A phenylalanine on a β-strand, grouped with an isoleucine and a valine, marks a hydrophobic patch in an otherwise largely acidic site. The target is a cAMP-binding protein from Gammaproteobacteria, possibly a single domain of it, and the binder is an antibody Fv. All structures and binding changes here come from computation, not measurement.

Target sequence: MDGIDYTPLFRALSEDDLRKIDPYIGTIELDAGDVLFAEGDQSDFAAFVTDGQLEAVKKDFNNNEKIVSRFSAGTAIGEMALLDGLPRSATIRAESAASVTVLDRQGLDAIIAAEPHVGVKILRHLARTVSYNLRRTSNQLSDL

Starting Fv: VH: EVTLKESGPALVKPTQTLTLTCTFSGFSLSSSKFRAGWIRQPPGKALEWLANINHEDDTYYNPSLKNRLTISKDTSKNQVVLTMTNMDPVDTATYYCARLKNRTPHVWGQGTMVTVSS VL: DIQMTQSPSSLSASVGDRVTITCLASEDIRRRLAWYQQKPGKAPKLLIYAHFFLASGVPSRFSGSGSGTDYTLTISSLQPEDFATYYCQQAYSYSWTFGGGTKVEIK

Backbone model:
């Protein structure tokens, strides 16, 4: 069961690559309503959605929750906290039953030290994700 | 909300067979996500895992107790059943059932105390 | 079986203290570790699974860390409701084993 690629990152890795990083990653199953992380948390993992739907929420002035983003299978959540270590900007909650694969900073550093060729593939993927999100944000701003 | 309730005898004589039942509410044993287990705790002592079962009736047992344990499920009653043969006073403990998620006992029943004595 | 050794077996601490509990596995458990809190007369309550993820409703003062054979539960600022016994559990093998427990007492 373990070792099956469920996300674009893990699809880009060979079966041998996946076996090598398995000690440093984890699979987390969430029920609807479960919190992956809360706004302000100092957690430093990225989550890669393999199944189900998650949502980012923030509270407004009246303490009412507002959904600000949704995430489905094949997307990444929290990759910037993995890279830069800044506090979480929103709460991530499962909208439906969901599964994610997680990688924290300690795990990423260990992969880079032990398997640098695999570490490069992971870092390249993360850079592409950040680049893609920046282009989308820039396009959204130009449309305002 | 998922809740679990253990039921069975409070007192068992040595050599008898113990049968415990765990009734699930709020979660169907027919679900492909169903996983359950039994854990016990002797008075004042640490927790000891006994057995697990999943939706496909795959079963796993504590090797030190393997020949004495049987875990099964009754999907129609939404119940998990543990049978433990040849009870001995050292088996006196609180017995818990649990819903398993992420390879851990995530939701626990309140437990049922079983005393083994003459 | 994979043996889980907790230390200390007991400790005394004051409200506000930083508390650290360790759990050593007899072999690499690949971060498949959970922590439980148990108060007298109650069922255990899951605190942390997969070595550092907080279970639903668990306060952020609880944190887990570690890899390989060495794992740590930290309570950053002990609260009155945190006086309890804490257990670790490995979930790497199918034969789950628990640590012997650490009793956290008020000083």
């Amino acid at each position: 069961m373990d070792g099956i690629d469920y996300t674009p990152l893990f699809r880009a890795l060979s079966e041998d690559d996946l076996r090598k990083i398995d000690p440093y990653i984890g699979t987390i199953e969430l029920d609807a309503g479960d919190v992956l992380f809360a706004e302000g948390d100092q957690s430093d993992f990225a989550a890669f959605v393999t199944d189900g739907q998650l949502e980012a929420v923030k509270k407004d002035f009246n303490n009412n929750e507002k959904i600000v983003s949704r995430f489905s299978a094949g997307t990444a959540i929290g990759e910037m906290a993995l890279l830069d270590g800044l506090p979480r900007s929103a709460t991530i909650r499962a909208e439906s039953a969901a599964s994610v694969t997680v990688l924290d900073r300690q795990g990423l550093d260990a992969i880079i030290a032990a398997e640098p060729h695999v570490g490069v593939k992971i870092l390249r993927h993360l850079a592409r994700t950040v680049s893609y999100n920046l282009r989308r944000t820039s396009n959204q701003l130009s449309d305002l | 909300e998922v809740t679990l309730k253990e039921s069975g005898p409070a007192l068992v004589k040595p050599t008898q067979t113990l049968t415990l039942t765990c009734t699930f509410s709020g979660f169907s044993l027919s679900s492909s996500k169903f996983r359950a287990g039994w854990i016990r705790q002797p008075p004042g002592k640490a927790l000891e895992w006994l057995a697990n079962i999943n939706h496909e009736d795959d079963t796993y047992y504590n090797p030190s107790l393997k020949n004495r344990l049987t875990i099964s499920k009754d999907t129609s009653k939404n119940q998990v059943v543990l049978t433990m043969t040849n009870m001995d006073p050292v088996d006196t403990a609180t017995y818990y059932c649990a819903r398993l998620k992420n390879r851990t006992p995530h939701v626990w029943g309140q437990g049922t105390m079983v005393t083994v004595s003459s | 079986d994979i043996q889980m050794t907790q230390s200390p077996s007991s400790l005394s601490a004051s409200v506000g203290d930083r508390v650290t509990i360790t759990c050593l596995a007899s072999e690499d458990i690949r971060r498949r570790l959970a922590w439980y809190q148990q108060k007298p007369g109650k069922a255990p309550k899951l605190l942390i699974y997969a070595h550092f993820f907080l279970a639903s409703g668990v306060p952020s003062r609880f944190s887990g860390s570690g890899s390989g054979t060495d794992y740590t539960l930290t309570i950053s600022s002990l609260q009155p409701e945190d006086f309890a016994t804490y257990y670790c559990q490995q979930a790497y093998s199918y034969s789950w084993t628990f640590g012997g427990g650490t009793k956290v007492e008020i000083k």

Numbering is sequential along each chain. Binder residues carry VH or VL, and unprefixed residues belong to the target. Each step is compared with the current lead, initially the starting Fv.

Step 1, VH R99N, replaces a CDR-H3 arginine that forms a salt bridge with D31. The result is a large predicted loss. The variant cannot be placed reliably on the target, plausibly because asparagine lacks both the charge and the reach for that bridge.

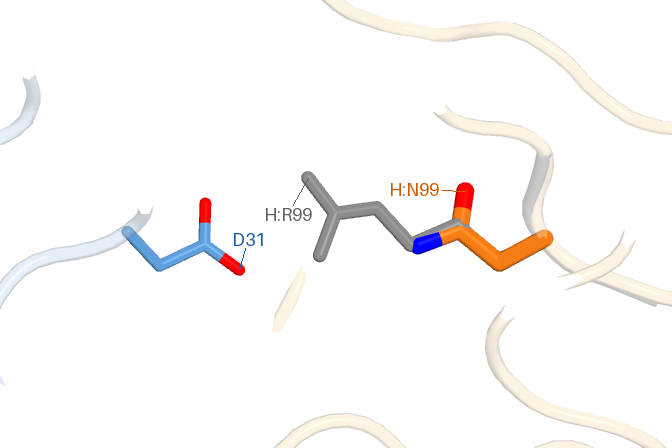
VH R99N is overlaid near D31, with the old side chain gray, the new one orange and target residues blue. Only one of the repeated predictions is pictured each time, with dashes for its possible hydrogen bonds; the discussion ignores those that don't recur across predictions.

Step 2 is VH N102R, at a CDR-H3 asparagine that rests against I28 and E29 and hydrogen-bonds to the E29 backbone. It is computed to be strongly unfavorable. No dependable pose emerges, suggesting that the longer side chain is hard to accommodate in this design.

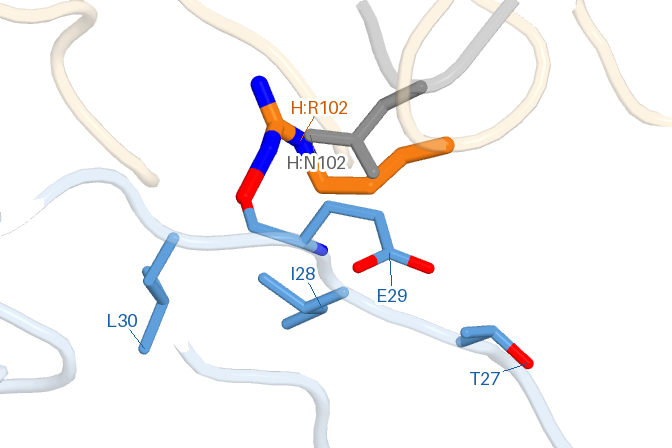
VH N102R is shown with T27, I28, E29 and L30.

In step 3, VL R32N removes the CDR-L1 arginine paired with D2. The swap is predicted to be harmless, but brings no gain and is not kept. Asparagine makes no lasting contact, so this salt bridge appears dispensable.

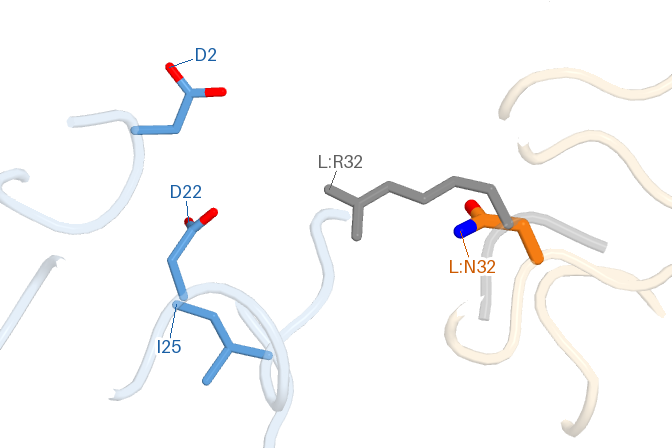
VL R32N appears beside D2, D22 and I25.

Step 4 combines VH N102R + VL F53W. The asparagine contacts I28 and E29, while the CDR-L2 phenylalanine covers the hydrophobic patch of I28, F45 and V102. A large predicted loss follows, and the binding geometry is uncertain. Since the VH swap does similar damage alone, little can be inferred about tryptophan.

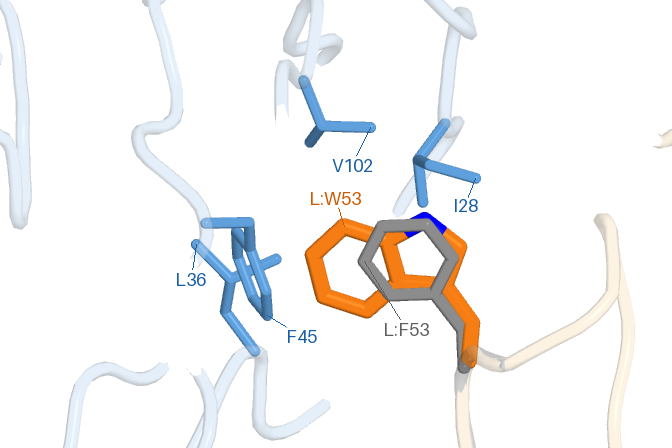
VL F53W is overlaid near I28, L36, F45 and V102.

Step 5 is VL R31H + VL Y49S. The CDR-L1 arginine bridges to D104 and hydrogen-bonds to the Y24 backbone, and the framework tyrosine lies against I28. The pair is predicted to be harmful. With no trustworthy pose, lost charge, lost packing or both could be responsible.

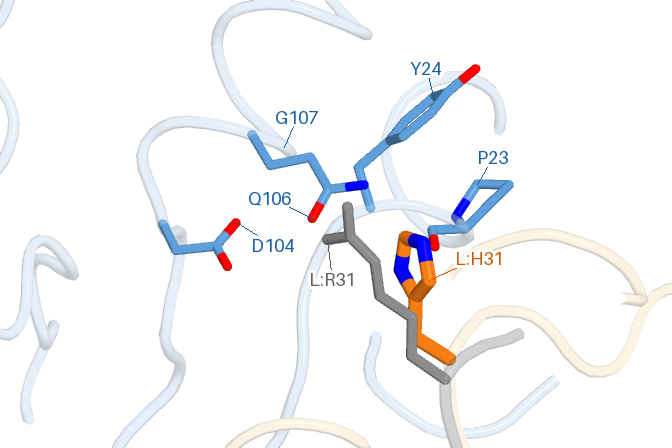
VL R31H is drawn with P23, Y24, D104 and Q106.

Step 6, VL R31L, changes only the arginine that holds Y24 and D104. It is computed to be unfavorable, and the placement is again unclear. Leucine offers neither a charge nor a side-chain hydrogen bond, so the arginine's polar contacts probably matter here.

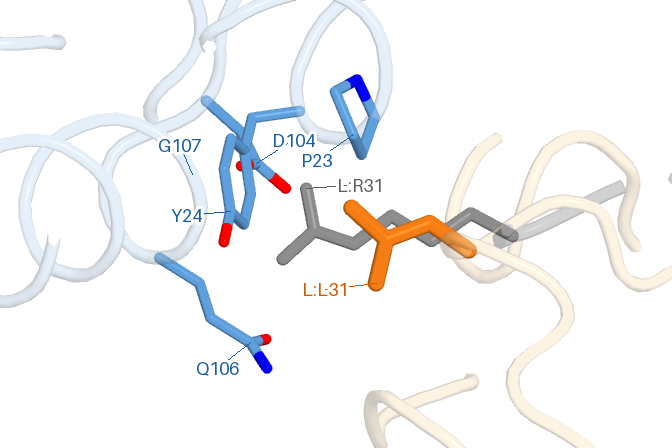
VL R31L is shown among P23, Y24, D104 and Q106.

Step 7, VH R35E + VL F53V, alters a CDR-H1 arginine that grazes E29 and the phenylalanine over the hydrophobic patch. Predicted binding is essentially unchanged, and neither swap is kept. Glutamate finds no stable partner, valine still meets I28 and F45, and VL F52 takes over V102. VH N102 lets go of E29, which now pairs with VH K33. Neighbouring residues seem to compensate for what is lost.

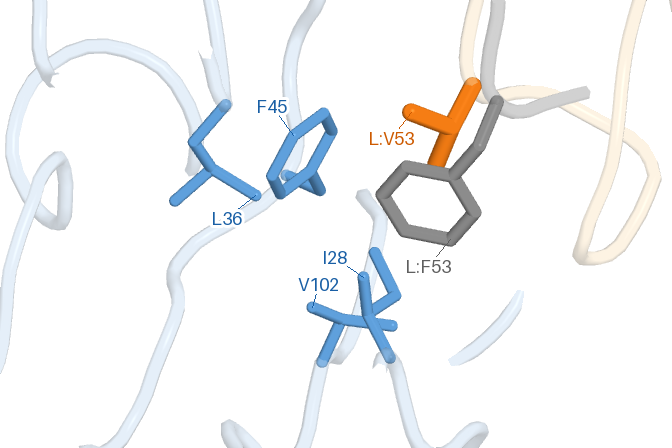
VL F53V appears with I28, L36, F45 and V102.

In step 8, VH K101R replaces the CDR-H3 lysine that bridges to D31 and D34. This gives a predicted loss, with no well-defined pose. Because the charge is preserved, the likely issue is shape: lysine's compact ammonium group may suit these aspartates better than a broad guanidinium.

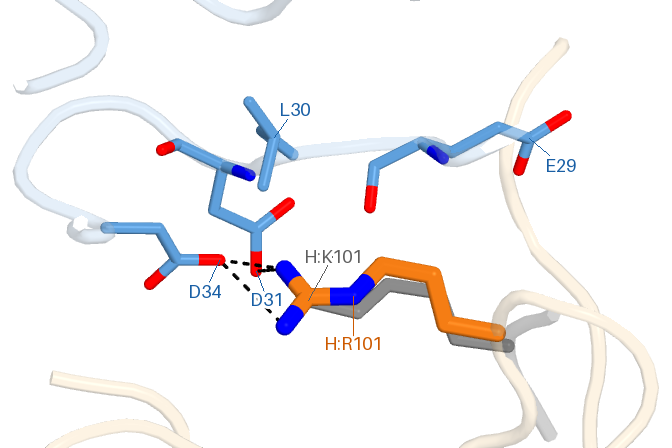
VH K101R is drawn beside E29, L30, D31 and D34.

Step 9 is VH R35L + VL R30K. The VH arginine only brushes E29, whereas the VL arginine, in CDR-L1, pairs with D22 and leans on P23. Together the swaps are computed to be unfavorable. Lysine may cover D22 and P23 less well, but the pose is unreliable and neither swap is tested alone.

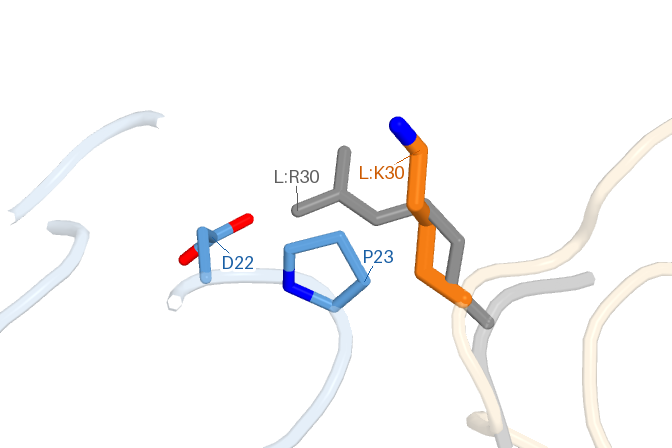
VL R30K is shown with D22 and P23.

Step 10, VH K33R, changes a CDR-H1 lysine in marginal contact with S99. It is predicted to be helpful, and the variant becomes the current lead. Arginine forms a salt bridge with D51, lies against A97 and hydrogen-bonds to S99, although VL R30 loses its bridge to D22. Greater reach and extra hydrogen-bond donors probably explain the gain.

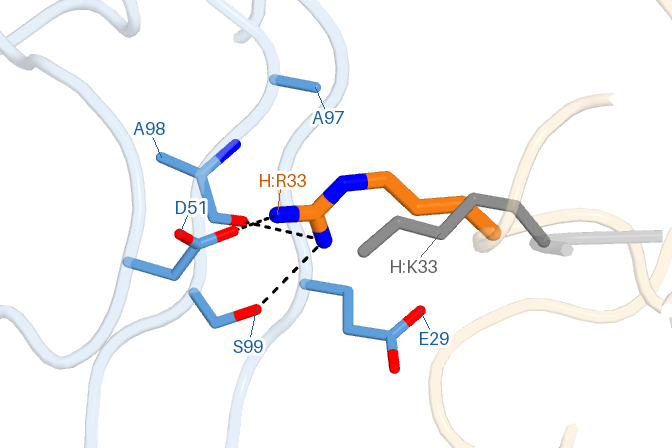
VH K33R appears among D51, A97, A98 and S99.

Step 11, VL Y49W, enlarges the framework tyrosine that sits on I28. The swap is predicted to be harmful. Tryptophan still touches I28, so the contacts do not explain the loss.

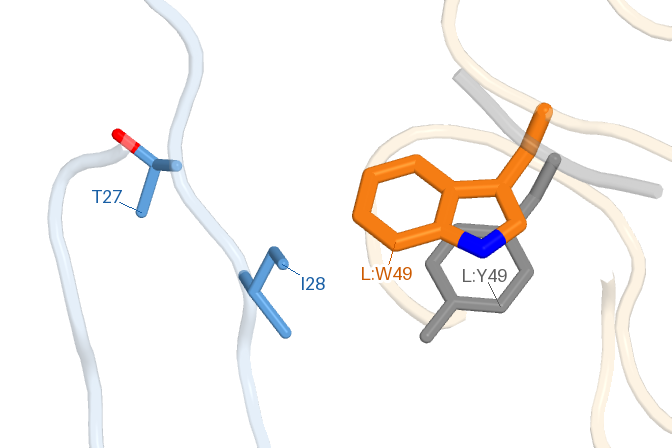
VL Y49W is drawn with T27 and I28.

Step 12, VL R31K + VL F53R, changes the arginine facing Y24 and D104 and the phenylalanine on the hydrophobic patch. The predicted loss is large, and no convincing pose remains. Burying a charge against I28 and F45 is likely to be costly, though the lysine may also contribute.

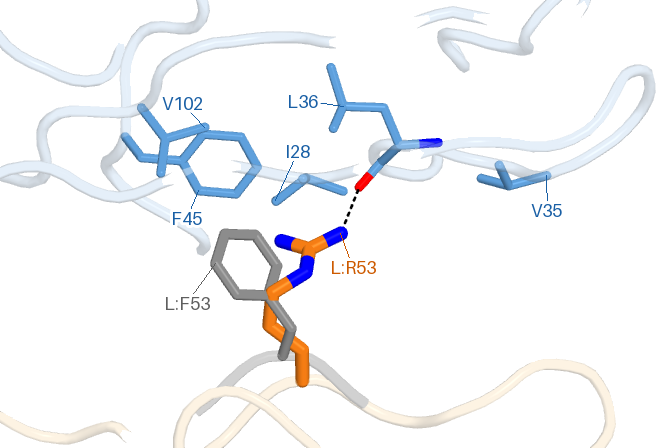
VL F53R is shown near I28, L36, F45 and V102.

In step 13, VL R32I replaces an arginine that, in the current lead, only skims D22, P23 and I25. It is computed to be neutral and is not kept. Isoleucine has no persistent contact, and VL F53 slips off V102. As in step 3, the position seems tolerant.

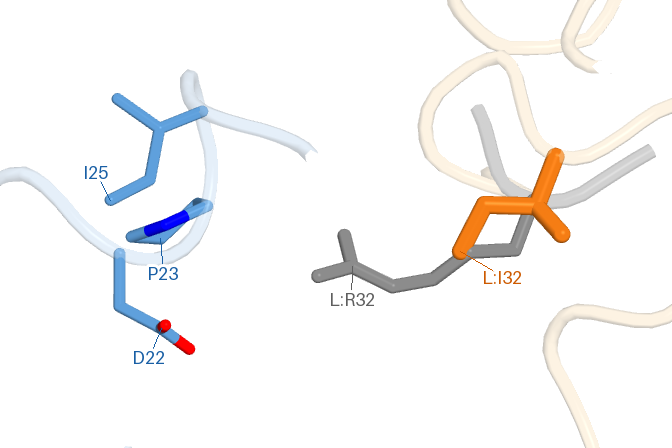
VL R32I appears beside D22, P23 and I25.

Step 14 is VH N102R, once more replacing the asparagine that contacts I28 and E29. This time it brings a predicted gain and joins the current lead. Arginine bridges to D2 and E29 and rests on T27. VH K101 gains a hydrogen bond to the E29 backbone, VL R32 gains one to the D22 backbone, and VL R30 recovers its D22 bridge, while VL F53 loses V102. The only sequence difference from step 2 is VH K33R, which may settle the Fv so that the new arginine can reach acidic partners.

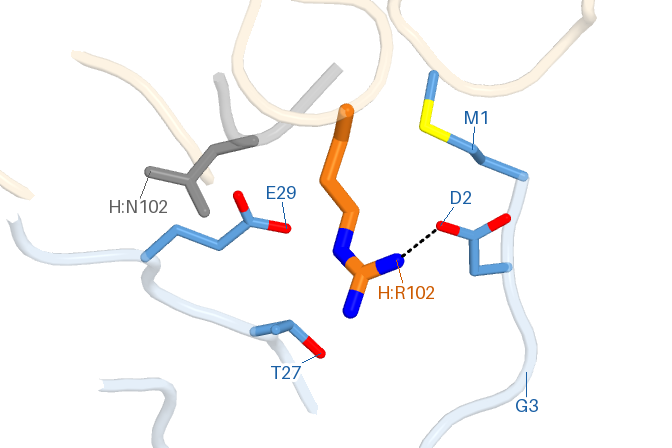
VH N102R is overlaid near D2, G3, T27 and E29.

Step 15 is VL H51Y + VL Y92D. The CDR-L2 histidine lightly touches D104 and Q106, and the CDR-L3 tyrosine just reaches M1. The pair is computed to be favorable, and both swaps are kept. The new tyrosine hydrogen-bonds to D104 and lies against Q106, while the aspartate has no steady partner. D104 also gains contact with VL F52 but loses its bridge to VL R31. The contacts are suggestive, but the gain cannot be assigned to either swap alone.

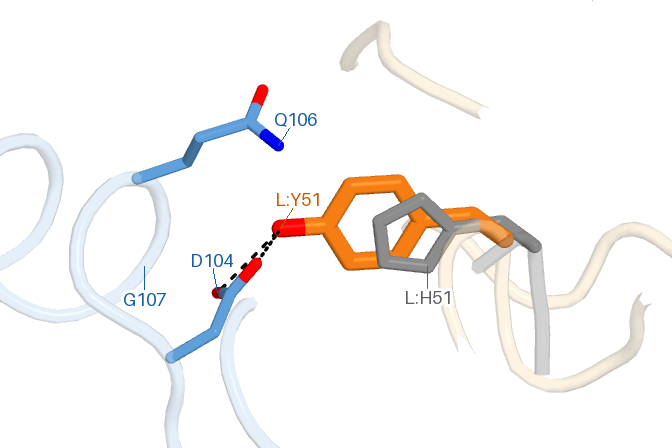
VL H51Y is drawn with D104, Q106 and G107.

The best design overall carries VH K33R + VH N102R + VL H51Y + VL Y92D. It shows a large predicted gain over the start, with a confidently modelled interface.

Final Fv: VH: EVTLKESGPALVKPTQTLTLTCTFSGFSLSSSRFRAGWIRQPPGKALEWLANINHEDDTYYNPSLKNRLTISKDTSKNQVVLTMTNMDPVDTATYYCARLKRRTPHVWGQGTMVTVSS VL: DIQMTQSPSSLSASVGDRVTITCLASEDIRRRLAWYQQKPGKAPKLLIYAYFFLASGVPSRFSGSGSGTDYTLTISSLQPEDFATYYCQQADSYSWTFGGGTKVEIK

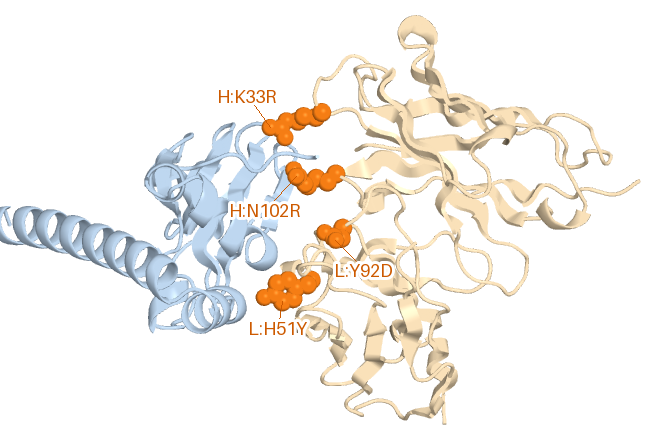
The whole final complex has the target in pale blue, the binder in pale orange and the side chains that differ from the start as orange spheres.

The predictions favor a binder that covers the hydrophobic patch and meets the surrounding acids with positive charge. In VH, that means arginine at 99 for D31, lysine at 101 for D31 and D34, and arginine at 33 for D51 and S99. Arginine at VH 102 is favored only alongside VH R33, and its partners vary: in the final model it touches T27 and hydrogen-bonds to the G3 backbone.

VL Y49, VL F52 and VL F53 together cover I28, L36, F45 and V102. Around them, the favored design keeps VL R30 at D22 and VL R31 at Y24, and places VL Y51, tested only with VL D92, at D104. VL position 32 tolerates both replacements tried, although its arginine pairs with D22 in the final model.

The predictions argue against asparagine at VH 99, leucine at VL 31, tryptophan at VL 49 and, less certainly, a charge at VL 53. They also warn against treating lysine and arginine as interchangeable, since the same swap is a predicted gain at VH 33 and a predicted loss at VH 101.